# Design review: a minibinder against acyl carrier protein

Target, acyl carrier protein: MSTIEERVKKIIGEQLGVKQEEVTNNASFVEDLGADSLDTVELVMALEEEFDTEIPDEEAEKITTVQAAIDYINGHQA

Starting design, a 77-residue minibinder: SARRVVRRLSGESRAVIARVLARYGKRSPVLKMRVLKAYRDFLRKGMIARKRGSEREAEIEFGRFLARIRRIVRAAQ

Folding the sequences together gives this model.
Amino acid sequence: MSTIEERVKKIIGEQLGVKQEEVTNNASFVEDLGADSLDTVELVMALEEEFDTEIPDEEAEKITTVQAAIDYINGHQA
Amino acid sequence: SARRVVRRLSGESRAVIARVLARYGKRSPVLKMRVLKAYRDFLRKGMIARKRGSEREAEIEFGRFLARIRRIVRAAQ
Repeated sequence: MSTIEERVKKIIGEQLGVKQEEVTNNASFVEDLGADSLDTVELVMALEEEFDTEIPDEEAEKITTVQAAIDYINGHQA
Repeated sequence: SARRVVRRLSGESRAVIARVLARYGKRSPVLKMRVLKAYRDFLRKGMIARKRGSEREAEIEFGRFLARIRRIVRAAQ
């Protein structure tokens, strides 16, 4: 049984091909974890699938860091 | 299987977008925005097709994706 934070970080690591130790809460996907624009689209889709939710385009644009992803999922769980 | 077909088509769609962005993306931020939106829209439709077990639906949506990309590129020239 894992927390929301742990599940989000696992997805980020898997999608971006980085070790869990690099997936720190303040890390930027693009600037810190090496993501490009395609990676960030795929990451948002992976989050939608894991948490069975749909992230509107305008909200997805704000999900640029690990913490932002965690915060969104915590605030929008069904 | 629909899962295998969707995985293949998702990889193909990523490759198409990467080539378009490499050729046109720096010169046209509007084009970049539109192709990334098309990619997200296709991935969502692919997920729906996979959940429904529909290989045909996935193939239809991929065809629509390719047509959309062609229109975006043509409009930017």

The site centres on a target helix that exposes hydrophobic Leu38, Val41 and Met45. Around them lie the acidic Asp36, Asp39, Glu42, Glu48, Glu49, Asp52 and Asp57. The binder lays its second helix along this surface, while its first helix reaches the Leu38 end.

All structures here are computed, and each change in binding reflects how a structure prediction model rates that variant's interface, with nothing measured. Each trial makes one edit to the template, meaning the best design so far.

## The second helix at target Met45

With Leu43→Ile, in its second helix, the binder is expected to bind far less tightly. Leu43 rests against target Met45, whereas the isoleucine variant cannot be placed reliably on the target. Branching next to the backbone may disturb the helix or its fit, but there are no new contacts to check this against. Leu43 stays.

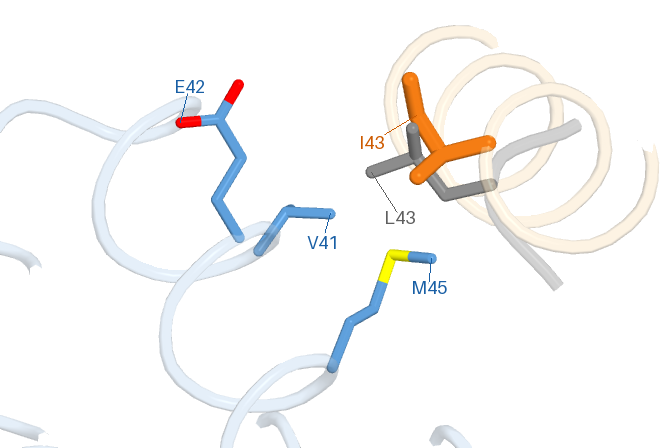
Binder Leu43→Ile, with the old side chain in gray, the new one in orange, and target Val41, Glu42 and Met45 in blue. In every panel, a dashed line is a polar contact in that particular model; some don't hold up in repeat predictions, and the text doesn't count them.

It would seem that Met47→Tyr, one turn along, leaves predicted affinity about where it was. Both side chains lie against target Met45 and Glu49, and tyrosine adds a hydrogen bond to target Asp52. Elsewhere, binder Arg14 gains packing against target Glu42 while binder Arg44 loses it against Met45. These shifts may cancel, and the template is unchanged.

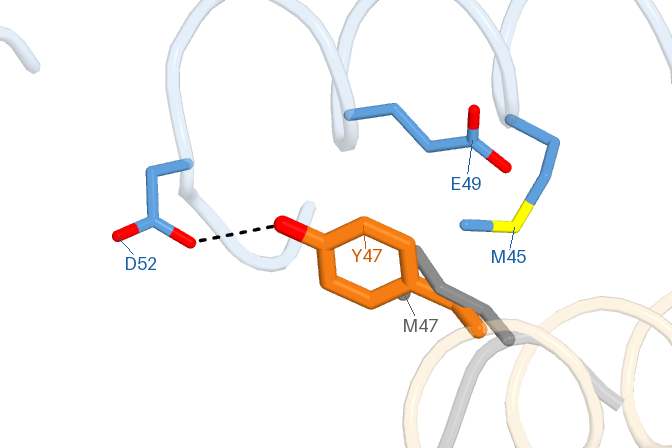
Binder Met47→Tyr beside target Met45, Glu49 and Asp52.

## The first helix at position 22

What Ala22→Glu does to modelled binding is essentially nothing. Neither residue keeps a steady contact with the target from this first-helix position, so the added charge probably sits too far from the acidic surface to matter. The edit is not kept.

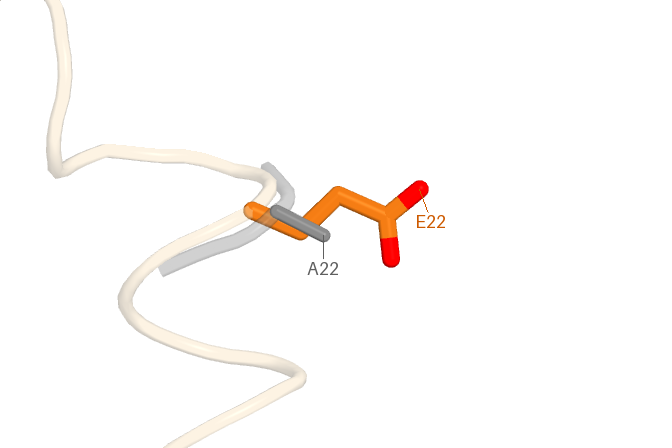
Binder Ala22→Glu, with no target residue near enough to draw.

## Opposite target Glu48 and Glu49

With Met47→Arg, the prediction is that the binder may well hold the target more avidly. Methionine offers only packing against target Met45 and Glu49. Arginine still lies against Glu49, but also forms salt bridges with Glu48 and Glu49 and a hydrogen bond to the Met45 backbone. A long side chain with a positive tip appears to suit this acidic end of the site, and the variant becomes the template.

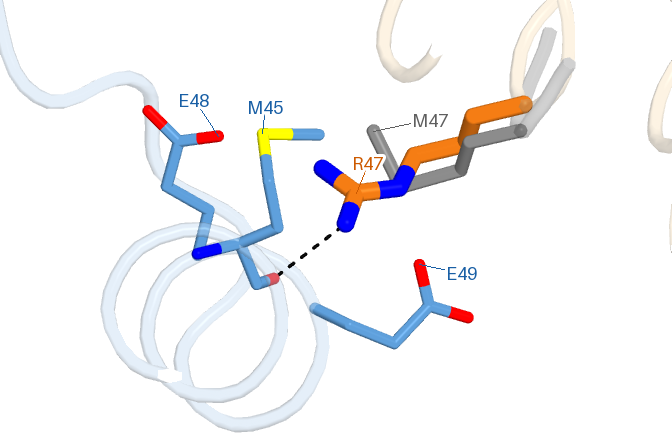
Binder Met47→Arg facing target Met45, Glu48 and Glu49.

With Arg47→Trp, the binder is expected to bind less tightly. The indole ring covers target Met45 and Glu49, but the salt bridges and backbone hydrogen bond disappear, and binder Arg44 slips off Met45. Bulk seems a poor substitute for charge pairing, so Arg47 remains.

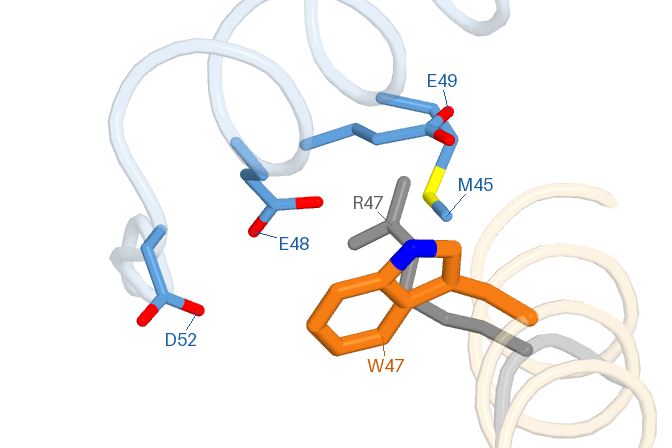
Binder Arg47→Trp among target Met45, Glu48, Glu49 and Asp52.

## The hydrophobic middle

It would seem that Tyr39→Trp, in the second helix, leaves computed affinity much as it was. Tryptophan sits on target Leu38, Val41 and Glu42 as tyrosine does, without the hydrogen bond to Glu42, and binder Leu36 loses its packing against target Ser37. This suggests that the ring matters more than the hydrogen bond. The edit is not carried forward.

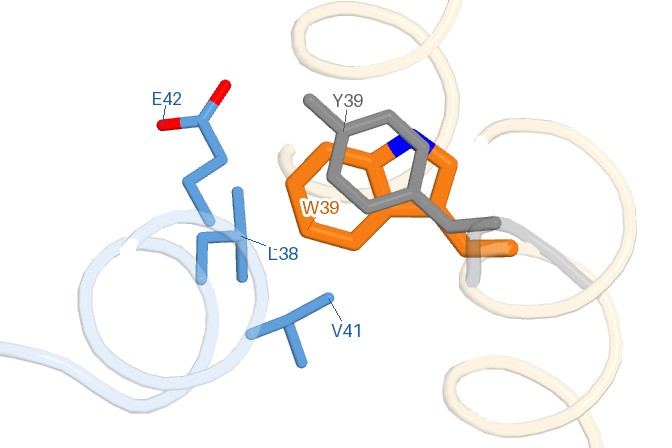
Binder Tyr39→Trp over target Leu38, Val41 and Glu42.

What Leu43→Gln does to predicted binding, relative to the template, is reduce it. Glutamine still reaches target Met45, but binder Arg40 no longer packs against target Asp57, nor binder Arg44 against Met45. A polar amide is probably a poorer partner for methionine. Since hydrophobic isoleucine also loses ground, leucine's shape seems to count as well as its chemistry, and it stays.

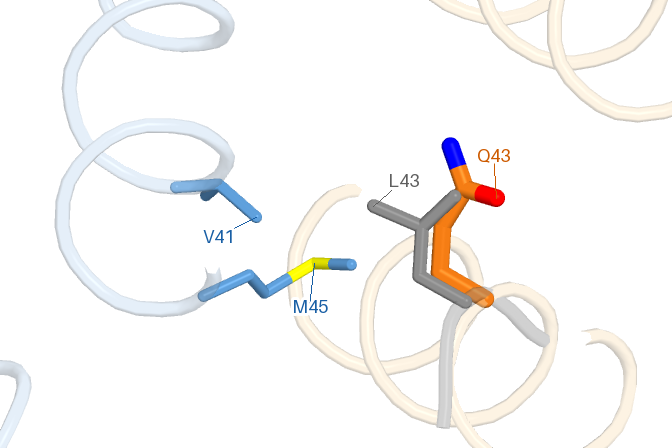
Binder Leu43→Gln next to target Val41 and Met45.

## Around target Ser37 and Leu38

With Arg14→His, in the first helix, the modelled binder may well bind less avidly. In this template, arginine lies against target Leu38 and Glu42 and forms salt bridges with Asp39 and Glu42. Histidine keeps the Leu38 contact and hydrogen bonds to Glu42, but it is shorter and mostly neutral, and the bridges vanish. New packing of binder Leu21 against Leu38 apparently cannot compensate, and Arg14 is retained.

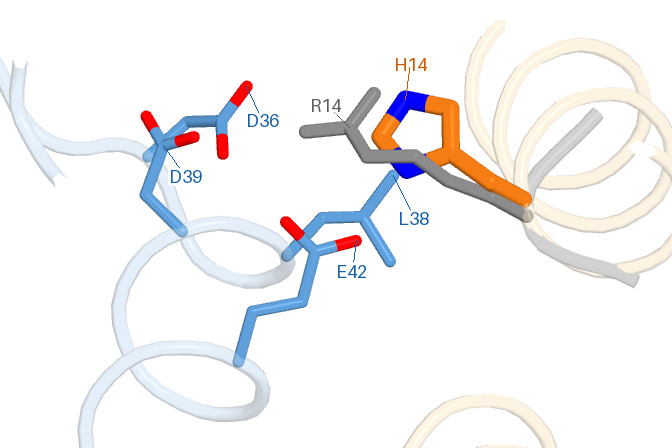
Binder Arg14→His near target Asp36, Leu38, Asp39 and Glu42.

With Ile17→Ala, a turn further along the first helix, the binder is expected to bind more tightly. Alanine touches target Leu38 as isoleucine does, and binder Leu21 now joins it there. The smaller side chain may let the helix settle around Leu38, and alanine also tends to stabilize helices. This variant becomes the template, carrying Ala17 and Arg47.

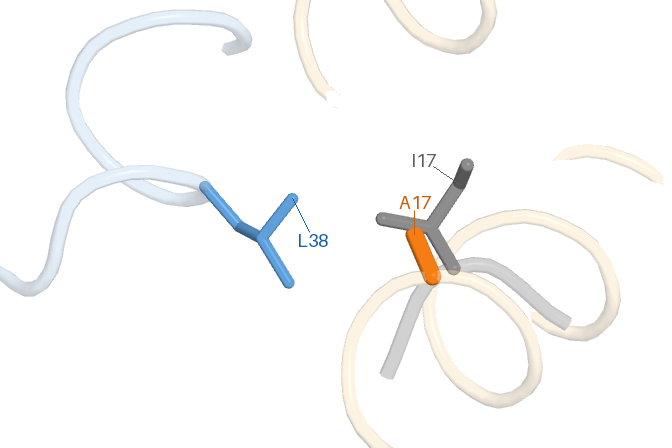
Binder Ile17→Ala beside target Leu38.

It would seem that Arg14→Met leaves predicted affinity far lower. Arginine here bridges to target Asp36, Asp39 and Glu42 while resting on Leu38, and the methionine variant yields no trustworthy bound arrangement. Taken with histidine, this suggests that the acidic cluster needs a positive partner and that length alone is insufficient. The template keeps Arg14.

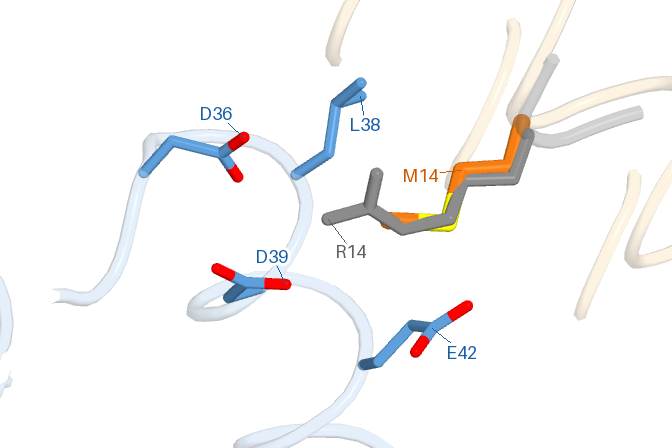
Binder Arg14→Met with target Asp36, Leu38, Asp39 and Glu42.

What Lys32→Ser, in the second helix, does to computed binding is next to nothing. Lysine only grazes target Ser37 in this template, and serine makes no lasting contact. Binder Ala17 also loses its touch on target Leu38, at no evident cost. Position 32 looks peripheral, and the edit is dropped.

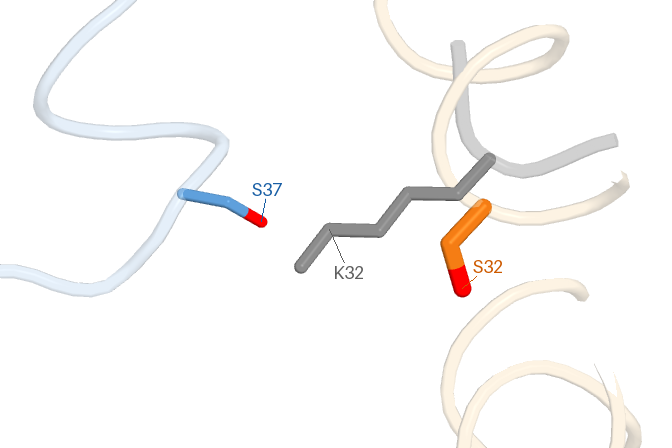
Binder Lys32→Ser near target Ser37.

## The second helix from target Leu38 to Asp57

With Tyr39→Phe, the binder may well bind more avidly, according to the prediction. Phenylalanine preserves the packing against target Leu38, Val41 and Glu42 and gives up the hydrogen bond to Glu42. No contact is gained, so the contacts do not explain the improvement. Perhaps burying the hydroxyl costs more than its bond repays, while tryptophan's bulk offsets any similar benefit. Phe39 joins Ala17 and Arg47 in the template.

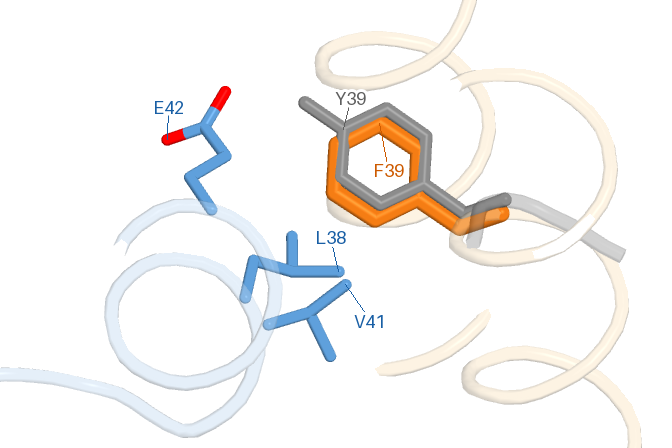
Binder Tyr39→Phe against target Leu38, Val41 and Glu42.

With Arg47→Leu, binding is expected to be less tight. Leucine only brushes target Glu49, giving up the salt bridges to Glu48 and Glu49 and the bond to the Met45 backbone. Binder Leu36 also comes away from target Val41. As with tryptophan, the missing charge is a likely cause, and Arg47 stays.

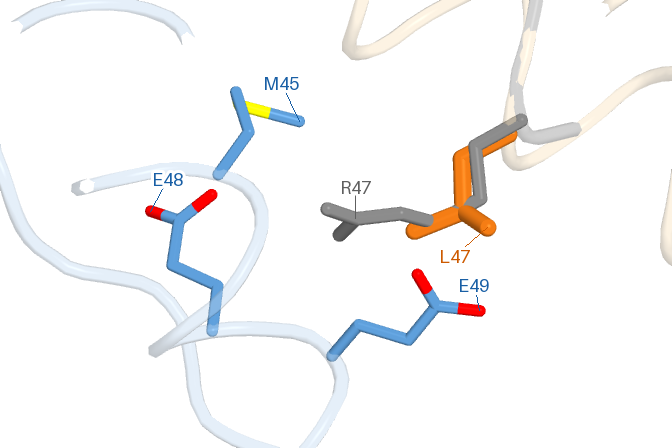
Binder Arg47→Leu opposite target Met45, Glu48 and Glu49.

It would seem that Arg40→Leu leaves modelled affinity much lower. Arginine lies across target Val41 and Asp57 and forms a salt bridge with the latter, whereas leucine keeps only Val41. Binder Lys37 loses its own bridge to Asp57, and binder Arg44 leaves target Met45 while gaining packing and a salt bridge with target Glu54. That new pairing apparently cannot replace the hold on Asp57, so Arg40 is retained.

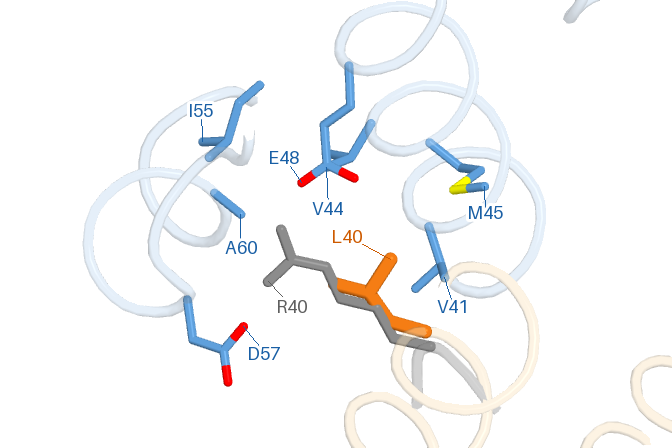
Binder Arg40→Leu amid target residues including Val41, Met45, Ile55 and Asp57.

## Binder positions 45, 44 and 5

What Lys45→Arg does to the binder's predicted affinity is essentially nothing. Although this position lies in the second helix, neither side chain engages the target steadily, probably because it points away. The template is unchanged.

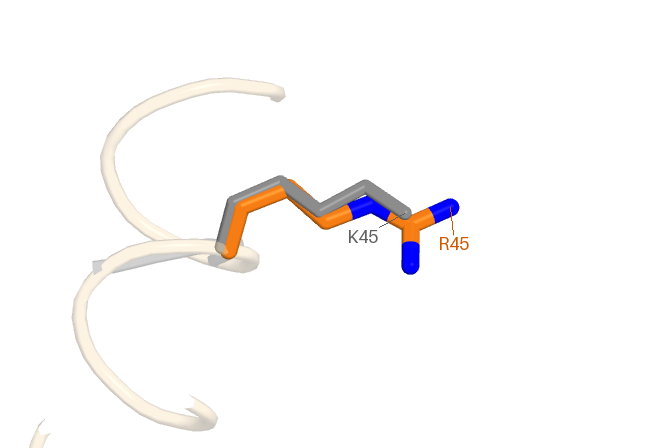
Binder Lys45→Arg, with no target residue close enough to show.

With Arg44→Val, in the same helix, the modelled binder may well bind far less avidly. Arginine rests on target Met45, forms a salt bridge with Glu48 and hydrogen bonds to the Ile55 backbone. Valine retains only the Met45 contact. Binder Leu36 and Arg40 also lose their packing against target Val41, and Arg40 against Asp57. The short, branched side chain seems both to miss the polar partners and to unsettle its neighbours, and Arg44 stays.

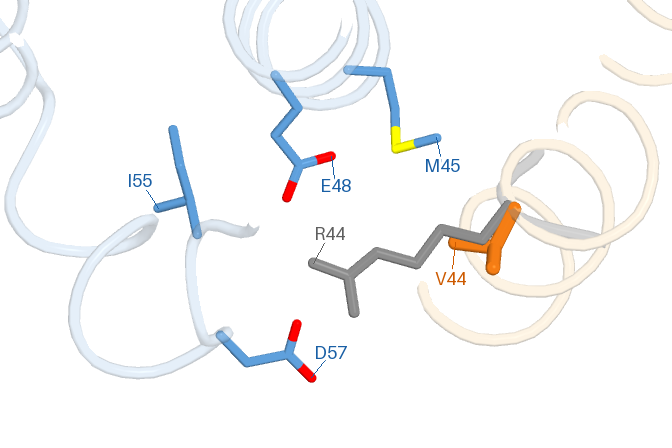
Binder Arg44→Val beside target Met45, Glu48, Ile55 and Asp57.

With Val5→Leu, early in the first helix, the binder is expected to bind about as tightly as before. Neither residue has a persistent target contact, so the extra carbon presumably changes little at the interface. The edit is not kept.

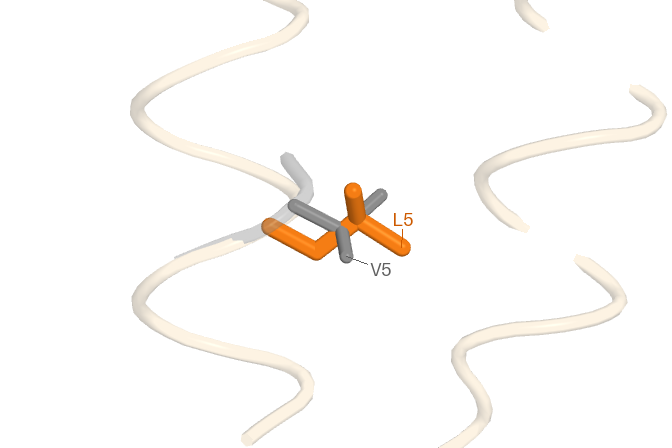
Binder Val5→Leu, with no target residue within drawing range.

## The interface as a whole

The best design combines Ile17→Ala, Tyr39→Phe and Met47→Arg. Its interface is modelled with confidence, and it is predicted to bind far better than the starting design.

Final design: SARRVVRRLSGESRAVAARVLARYGKRSPVLKMRVLKAFRDFLRKGRIARKRGSEREAEIEFGRFLARIRRIVRAAQ

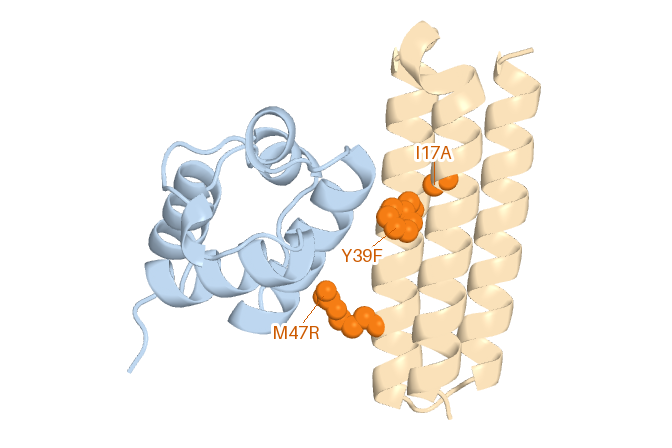
The whole final complex, with the target in pale blue, the binder in pale orange, and the changed side chains Ala17, Phe39 and Arg47 as orange spheres.

The predictions favor a closely fitted hydrophobic centre over target Leu38, Val41 and Met45. Among the binder residues tried, that means phenylalanine at 39, leucine at 43 and a small alanine at 17, with Leu21 and Leu36 packing alongside.

Around this centre, they favor long, positive side chains on the binder that reach the target's acids: Arg14 for Asp36, Asp39 and Glu42, Arg40 for Asp57, Arg44 for Glu48, and Arg47 for Glu48 and Glu49. Arg44 and Arg47 also bond to the target's backbone, and binder Lys37 and Arg50 add salt bridges that no trial tests directly.

The edits to avoid, on these predictions, are uncharged replacements for the arginines at 14, 40, 44 and 47, and isoleucine or glutamine at 43. The substitutions tried at binder positions 5, 22, 32 and 45, which have little or no contact with the target, make little predicted difference.